# Design review: an antibody Fv against a bacterial DUF192 domain-containing protein

Target, a DUF192 domain-containing protein: MPVIVCATNESKGQVLAPRVRVASSLWARSKGLLGTASLPPEEGLWLKPCRSIHTFFMRFPIDVLFLDGQGRVLSKATVAPWKMSGWKRQAAGALELTAGTLERTHTEIGDRITFSRMED

Starting Fv, with VH and VL each numbered sequentially: VH: EVQLVESGGGVVQPGGSLRLSCAASGFTFSKFPMHWVRQAPGKGLEWVSVIYPGGYYKYYADSVKGRFSISRDDSKNSLYLQMNSLRTEDTALYYCAKLPEIIIDMDGKEKVQPGVWGQGTTVTVSS VL: QSVLTQPPSASGTPGQRVTISCSGSSSNIGSNGVNWYQQLPGTAPKLLIYSNNNRPSGVPDRFSGSKSGTSASLAISGLQSEDEADYYCAARDGYFLRVFGGGTKLTVL

All structures and binding effects described here are computed predictions, not laboratory measurements.

## The CDR-H3 loop and VL contacts

The first variant combines VH Met106Tyr and VL Tyr95Asp. The methionine lies among target Trp46, Leu67, Ala92 and Phe115, and the original tyrosine against Ile4, Pro18 and Arg19. Compared with the parent, here the starting Fv, the pair is predicted to reduce affinity. VH Tyr106 misses Leu67 and Ala92, while VL Asp95 only grazes Arg19, so lost nonpolar packing at either site could be responsible.

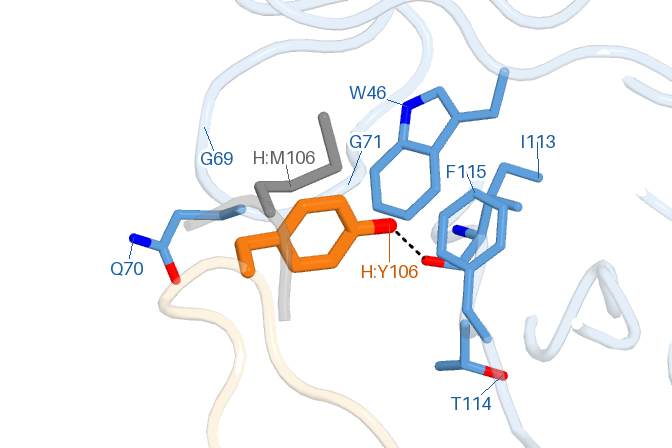
VH Met106Tyr, with the old side chain gray, the new one orange, and target residues including Trp46 and Phe115 blue. Here and below, any dashes link polar atoms that lie close in one sampled model; only those that persist from model to model count as bonds in the text.

VH Glu101Asp and Ile104Phe replace residues resting on target Met118 and on Val5 and Trp46, respectively. Introduced together, they are a large predicted setback for binding. The shorter aspartate hardly reaches Met118, and the phenylalanine lies on Arg117 instead, suggesting that its ring fits the isoleucine's hydrophobic site poorly.

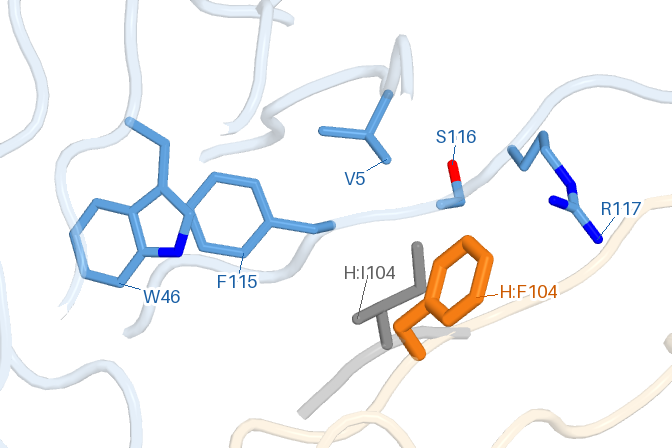
VH Ile104Phe with target Val5, Trp46, Phe115 and Arg117.

VH Glu110Trp and VL Ser51Tyr alter a salt bridge to target Arg117 and a hydrogen bond to Glu119. The prediction flags this variant as probably looser than the parent. The tyrosine still bonds to Glu119, but the tryptophan finds no stable partner, making the missing charge pair a plausible cost.

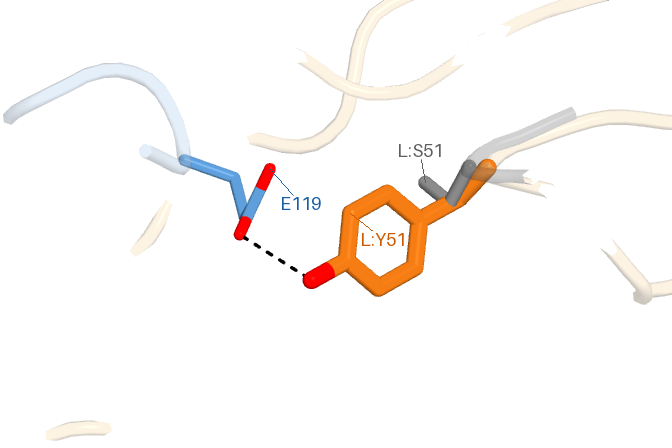
VL Ser51Tyr beside target Glu119, with the old binder overlaid on the new pose.

## CDR-H2 and its neighboring loops

VH Phe32His changes a residue without steady target contact. Alongside it, VH Tyr57Phe changes one that covers target Val15, Pro18 and Glu42 and hydrogen-bonds to Arg104 and the Pro41 backbone. There is reason to expect stronger binding, and this variant becomes the parent. VH Phe57 trades the hydroxyl's bonds for packing on Pro41, which may suit this partly nonpolar patch. The histidine makes no lasting contact but could contribute indirectly.

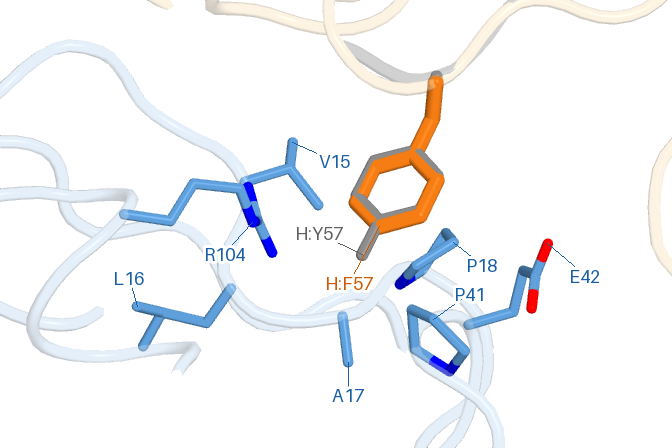
VH Tyr57Phe with target Val15, Pro18, Pro41, Glu42 and Arg104.

VH Pro33Trp and Asp107Trp replace a proline against target Met118 and an aspartate skimming Lys48. Relative to the parent, they are predicted to lower affinity. VH Trp33 spreads across Cys6 and Ser116 through Met118, while VH Trp107 has no steady partner. The added bulk may displace CDR-H2, since VH Pro53 loses its backbone bond to Val15.

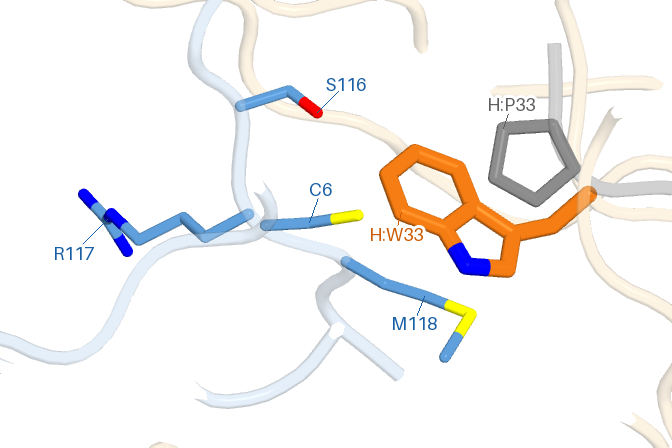
VH Pro33Trp with target Cys6, Ser116, Arg117 and Met118.

VH Phe57Gly removes the ring over target Val15, Pro18, Pro41 and Glu42, while VH Glu101Phe changes a contact with Met118. In this binder, they are a major setback for modelled binding. No reliable pose emerges, so new contacts cannot be read. Glycine plausibly leaves the patch uncovered, though the added phenylalanine may also interfere.

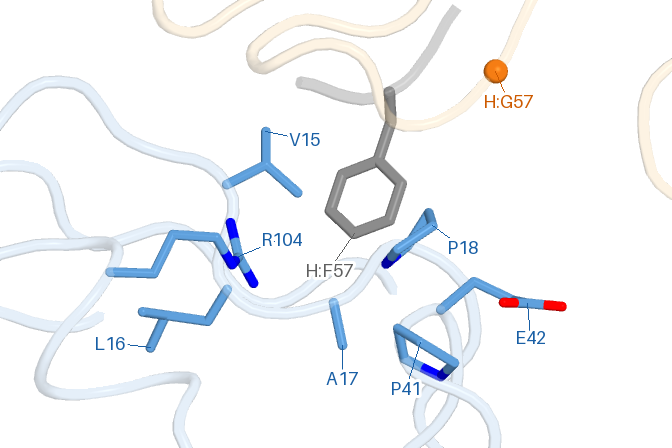
VH Phe57Gly with target Val15, Pro18, Pro41 and Glu42.

VH Tyr52Glu replaces a ring touching target Cys6, Val15, Pro18 and Met118, and VL Gly33Tyr enlarges a residue just brushing Glu119. This pair is flagged as probably looser in the prediction. Of the ring's partners, the glutamate keeps only Val15. Placing charge on that nonpolar surface may outweigh the new tyrosine's contacts with Arg117 and Asp120.

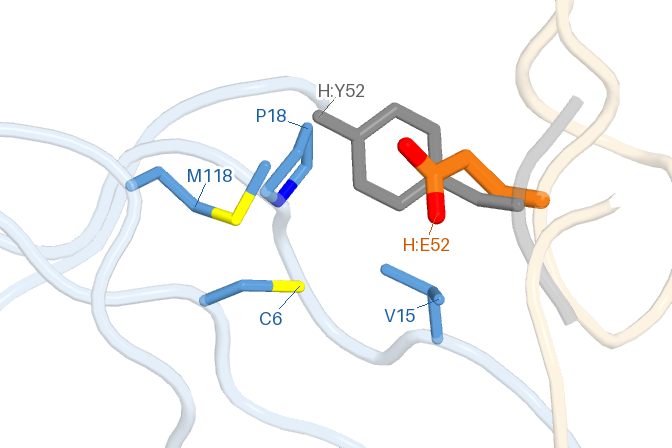
VH Tyr52Glu with target Cys6, Val15, Pro18 and Met118.

VH Tyr56Glu and Tyr59Thr replace one ring lying on target Arg104 and another at the edge of Pro18 and Glu42. There is reason to expect weaker binding. The glutamate touches Arg104 without forming a salt bridge, and the threonine makes no stable contact. Opposite charge alone may be a poor exchange for an aromatic face against arginine.

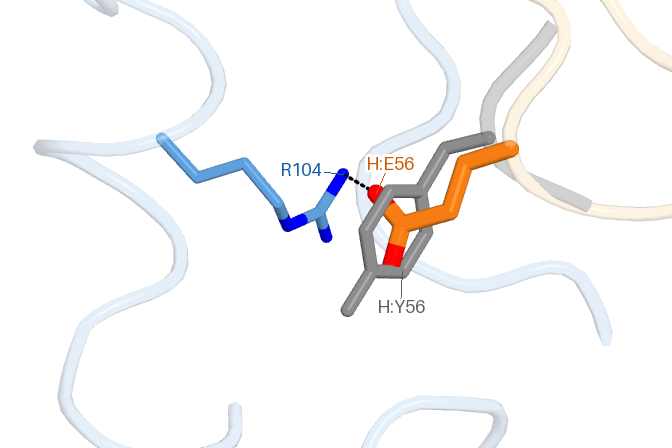
VH Tyr56Glu beside target Arg104.

## The target's C-terminal stretch and Val15 patch

VH Leu99Phe changes a contact with target Asp120, and VH Ile102Thr a residue holding Arg117 through packing and a backbone bond. Compared with the parent, they are predicted to enhance affinity, and both are carried forward. The threonine keeps its hold on Arg117 and adds a hydrogen bond to Glu119, while the phenylalanine only skims Met118. A branched, polar side chain seems suited to this charged stretch, although neither substitution is tested alone.

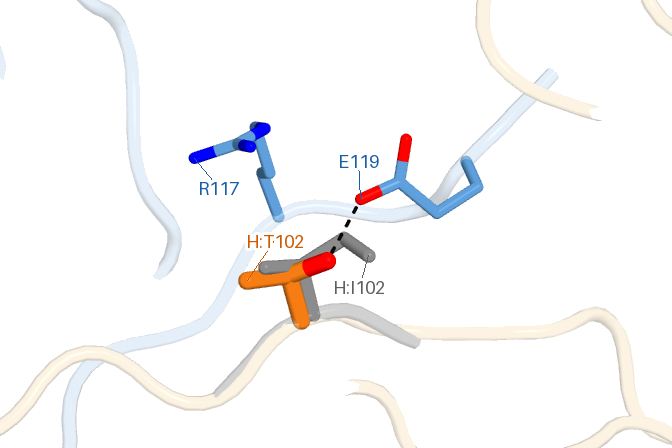
VH Ile102Thr with target Arg117 and Glu119.

VH Phe57Pro and Tyr59Phe alter the ring spanning target Val15, Pro18, Pro41 and Glu42, and its lightly engaged neighbor. Together they are a severe setback for predicted binding. Proline retains only Val15 and Pro18, VH Phe59 has no steady contact, and the VH Pro53 backbone bond disappears. Reduced coverage and a constrained loop are both plausible causes.

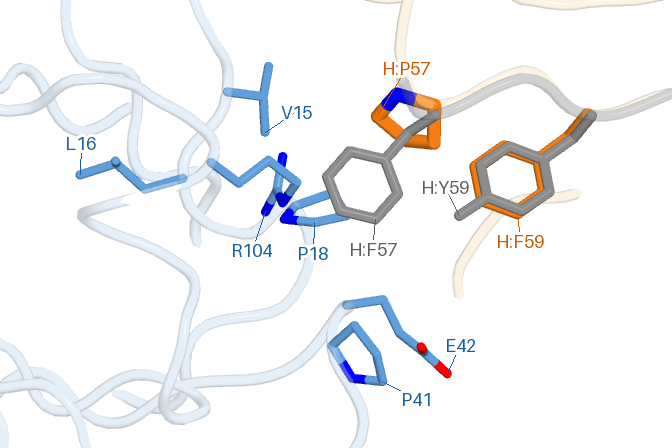
VH Phe57Pro and Tyr59Phe with target Val15, Pro18, Pro41 and Glu42.

VH Gly54Asp replaces a glycine bonded backbone to backbone with target Gly13, while VH Phe57His makes the ring over Val15 and Pro18 more polar. The prediction flags them as probably far looser than the parent. With no dependable pose, contacts cannot explain the result, though the turn may resist aspartate or the patch may disfavor histidine.

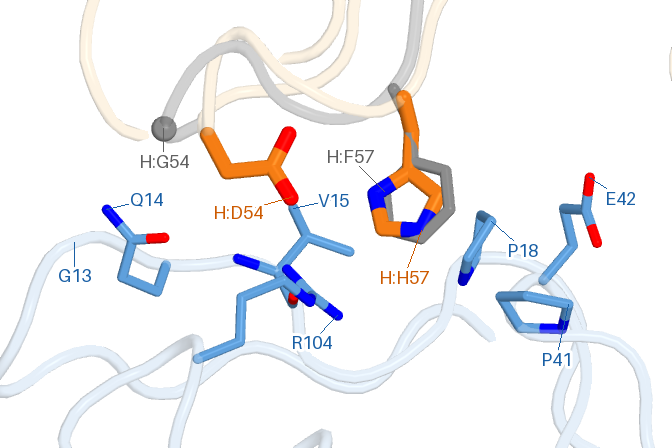
VH Phe57His and Gly54Asp with target Gly13, Val15, Pro18 and Glu42.

VH Pro53Ile and VL Asn35Tyr change residues bonded to the target backbone, the first at Val15 and the second at Glu119 and Asp120. Binding is expected to be neither stronger nor weaker, and the parent stays. Both replacements still bond to those partners, which may explain the tolerance. The isoleucine's packing shifts from Val15 to Thr8 and Gly13.

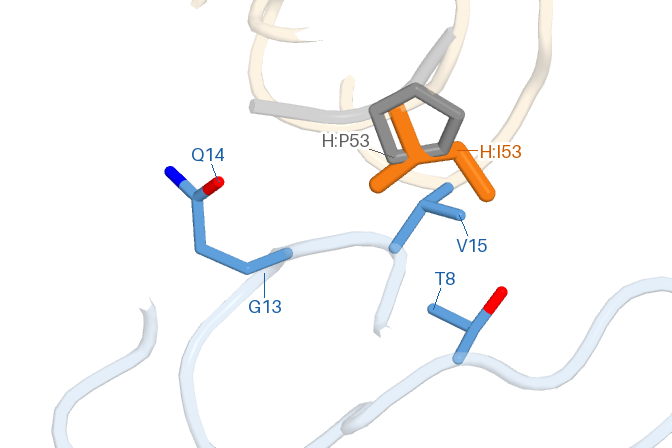
VH Pro53Ile with target Thr8, Gly13 and Val15.

## The CDR-H3 flanks and the interface rim

VH Ile103Arg and VL Ala91Leu replace residues in glancing contact with target Phe115 and Ser116, and with Asp120, respectively. They are predicted to preserve affinity and are not retained. The arginine forms a salt bridge with Glu10 and leans on Thr114, while the leucine has no steady partner. The cost of desolvating the charges may cancel their attraction.

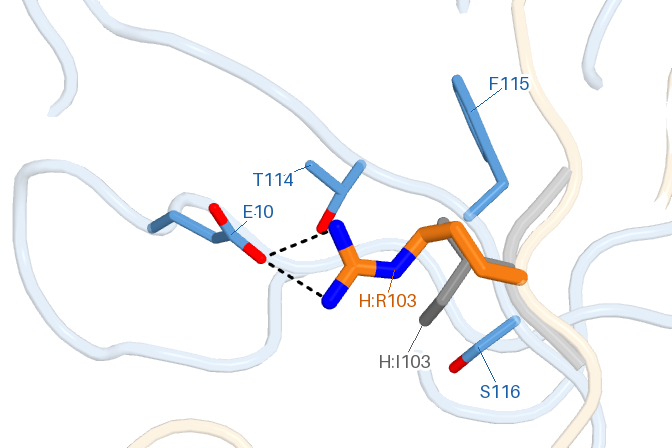
VH Ile103Arg with target Glu10, Thr114, Phe115 and Ser116.

VH Glu101Ile changes the residue against target Met118, and VL Gly33Ser one that scarcely reaches Asp120. Introduced into this binder, they are a predicted improvement for binding and give the next parent. The serine hydrogen-bonds to the Asp120 backbone, while the isoleucine only brushes Ser116 through Glu119. The gain could reflect the new bond, less negative charge near the acidic terminus, or both.

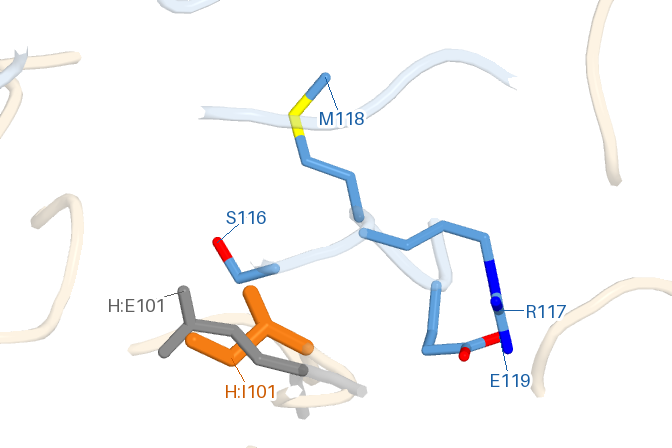
VH Glu101Ile with target Ser116 through Glu119.

VH Tyr59Val replaces a tyrosine now hydrogen-bonded to target Glu42, and VH Pro100Lys a proline with packing and a backbone bond to Glu119. This variant is flagged as probably looser in the model. Valine loses the Glu42 bond, and lysine only grazes Glu119 and Asp120 despite its complementary charge. Proline may help hold the loop in register.

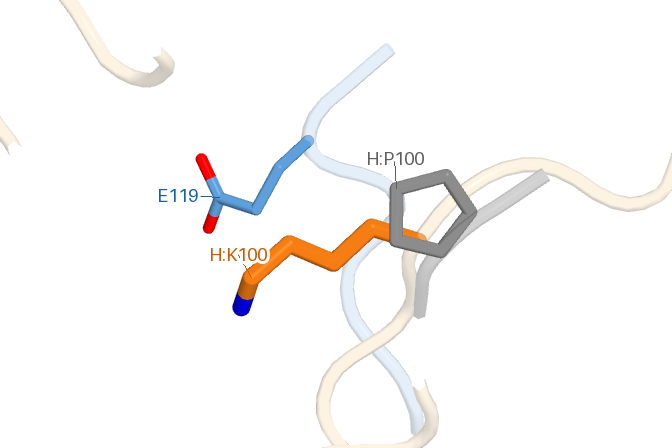
VH Pro100Lys beside target Glu119.

VH Gly54Tyr and VL Ser33Tyr enlarge residues bonded to the backbones of target Gly13 and Asp120. There is reason to expect little change in binding, so the parent remains. Both bonds go, but VH Tyr54 rests on Thr8, Gly13 and Gln14, and VL Tyr33 on Met1, Glu119 and Asp120. Broader packing apparently compensates.

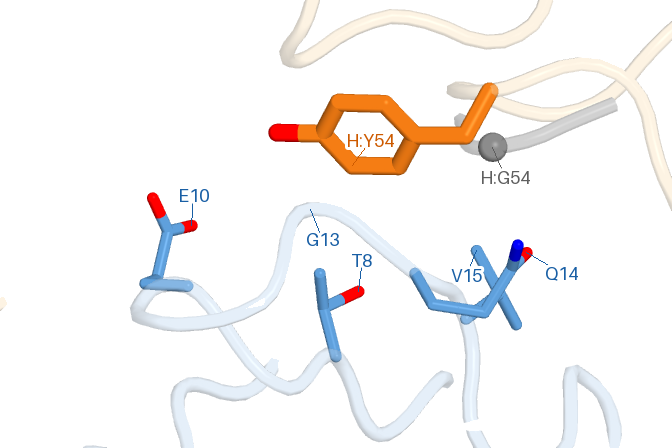
VH Gly54Tyr with target Thr8, Gly13 and Gln14.

VH Asp107Ser changes a residue just reaching target Gly69. With it, VL Tyr95Asp removes a ring that contacts Ile4, Arg19 and Met118 and bonds to the Pro18 backbone. The pair is predicted to preserve affinity and is not carried forward. VL Asp95 now forms a salt bridge with Arg19, perhaps offsetting the lost packing. That bridge is absent in the first variant, so this substitution's effect may depend on its surroundings.

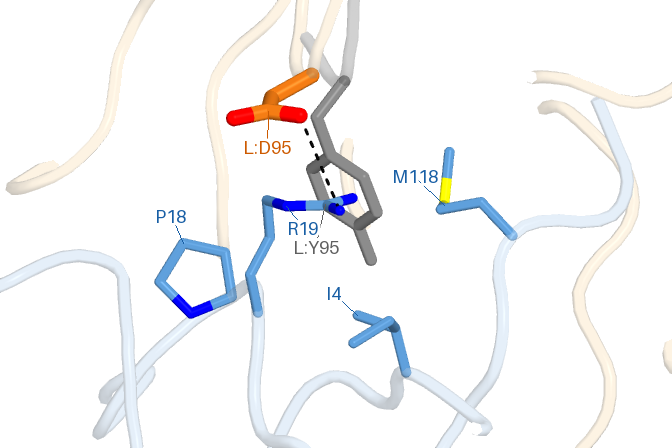
VL Tyr95Asp with target Ile4, Pro18, Arg19 and Met118.

## The whole interface

The best design carries VH Phe32His, Tyr57Phe, Leu99Phe, Glu101Ile and Ile102Thr with VL Gly33Ser. It is predicted to bind far better than the starting Fv, with a confidently modelled interface.

Final Fv: VH: EVQLVESGGGVVQPGGSLRLSCAASGFTFSKHPMHWVRQAPGKGLEWVSVIYPGGYFKYYADSVKGRFSISRDDSKNSLYLQMNSLRTEDTALYYCAKFPITIIDMDGKEKVQPGVWGQGTTVTVSS VL: QSVLTQPPSASGTPGQRVTISCSGSSSNIGSNSVNWYQQLPGTAPKLLIYSNNNRPSGVPDRFSGSKSGTSASLAISGLQSEDEADYYCAARDGYFLRVFGGGTKLTVL

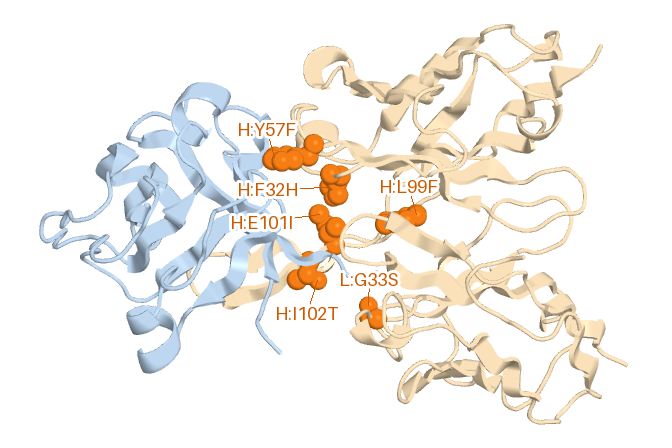
The final complex, with the target pale blue, the binder pale orange and substituted side chains as orange spheres.

The predictions favor aromatic cover on the target's Val15 and Pro18 patch, with tyrosine at VH 52 and phenylalanine at VH 57. Tyrosines at VH 56 and 59 extend that cover to Arg104 and Glu42.

Along target Phe115 to Asp120, they favor backbone pairing through VH Pro100, Thr102 and Ile104, with flexible, nonpolar VH Met106 against Trp46 and Phe115 and acidic VH Glu110 opposite Arg117. An uncharged aliphatic residue at VH 101 and small hydrogen-bonding residues at VL 33 and 51 appear to suit the acidic terminus.

Variants fare worst in prediction when they put glycine, proline or histidine at VH 57, or combine aspartate at VH 101 with phenylalanine at VH 104. Acids at VH 52 or 56 and large rings at VH 33, 106 or 110 also warrant caution, whereas VH 53 and 103 seem more tolerant. Because every variant changes a pair of residues, each single-position preference remains an inference.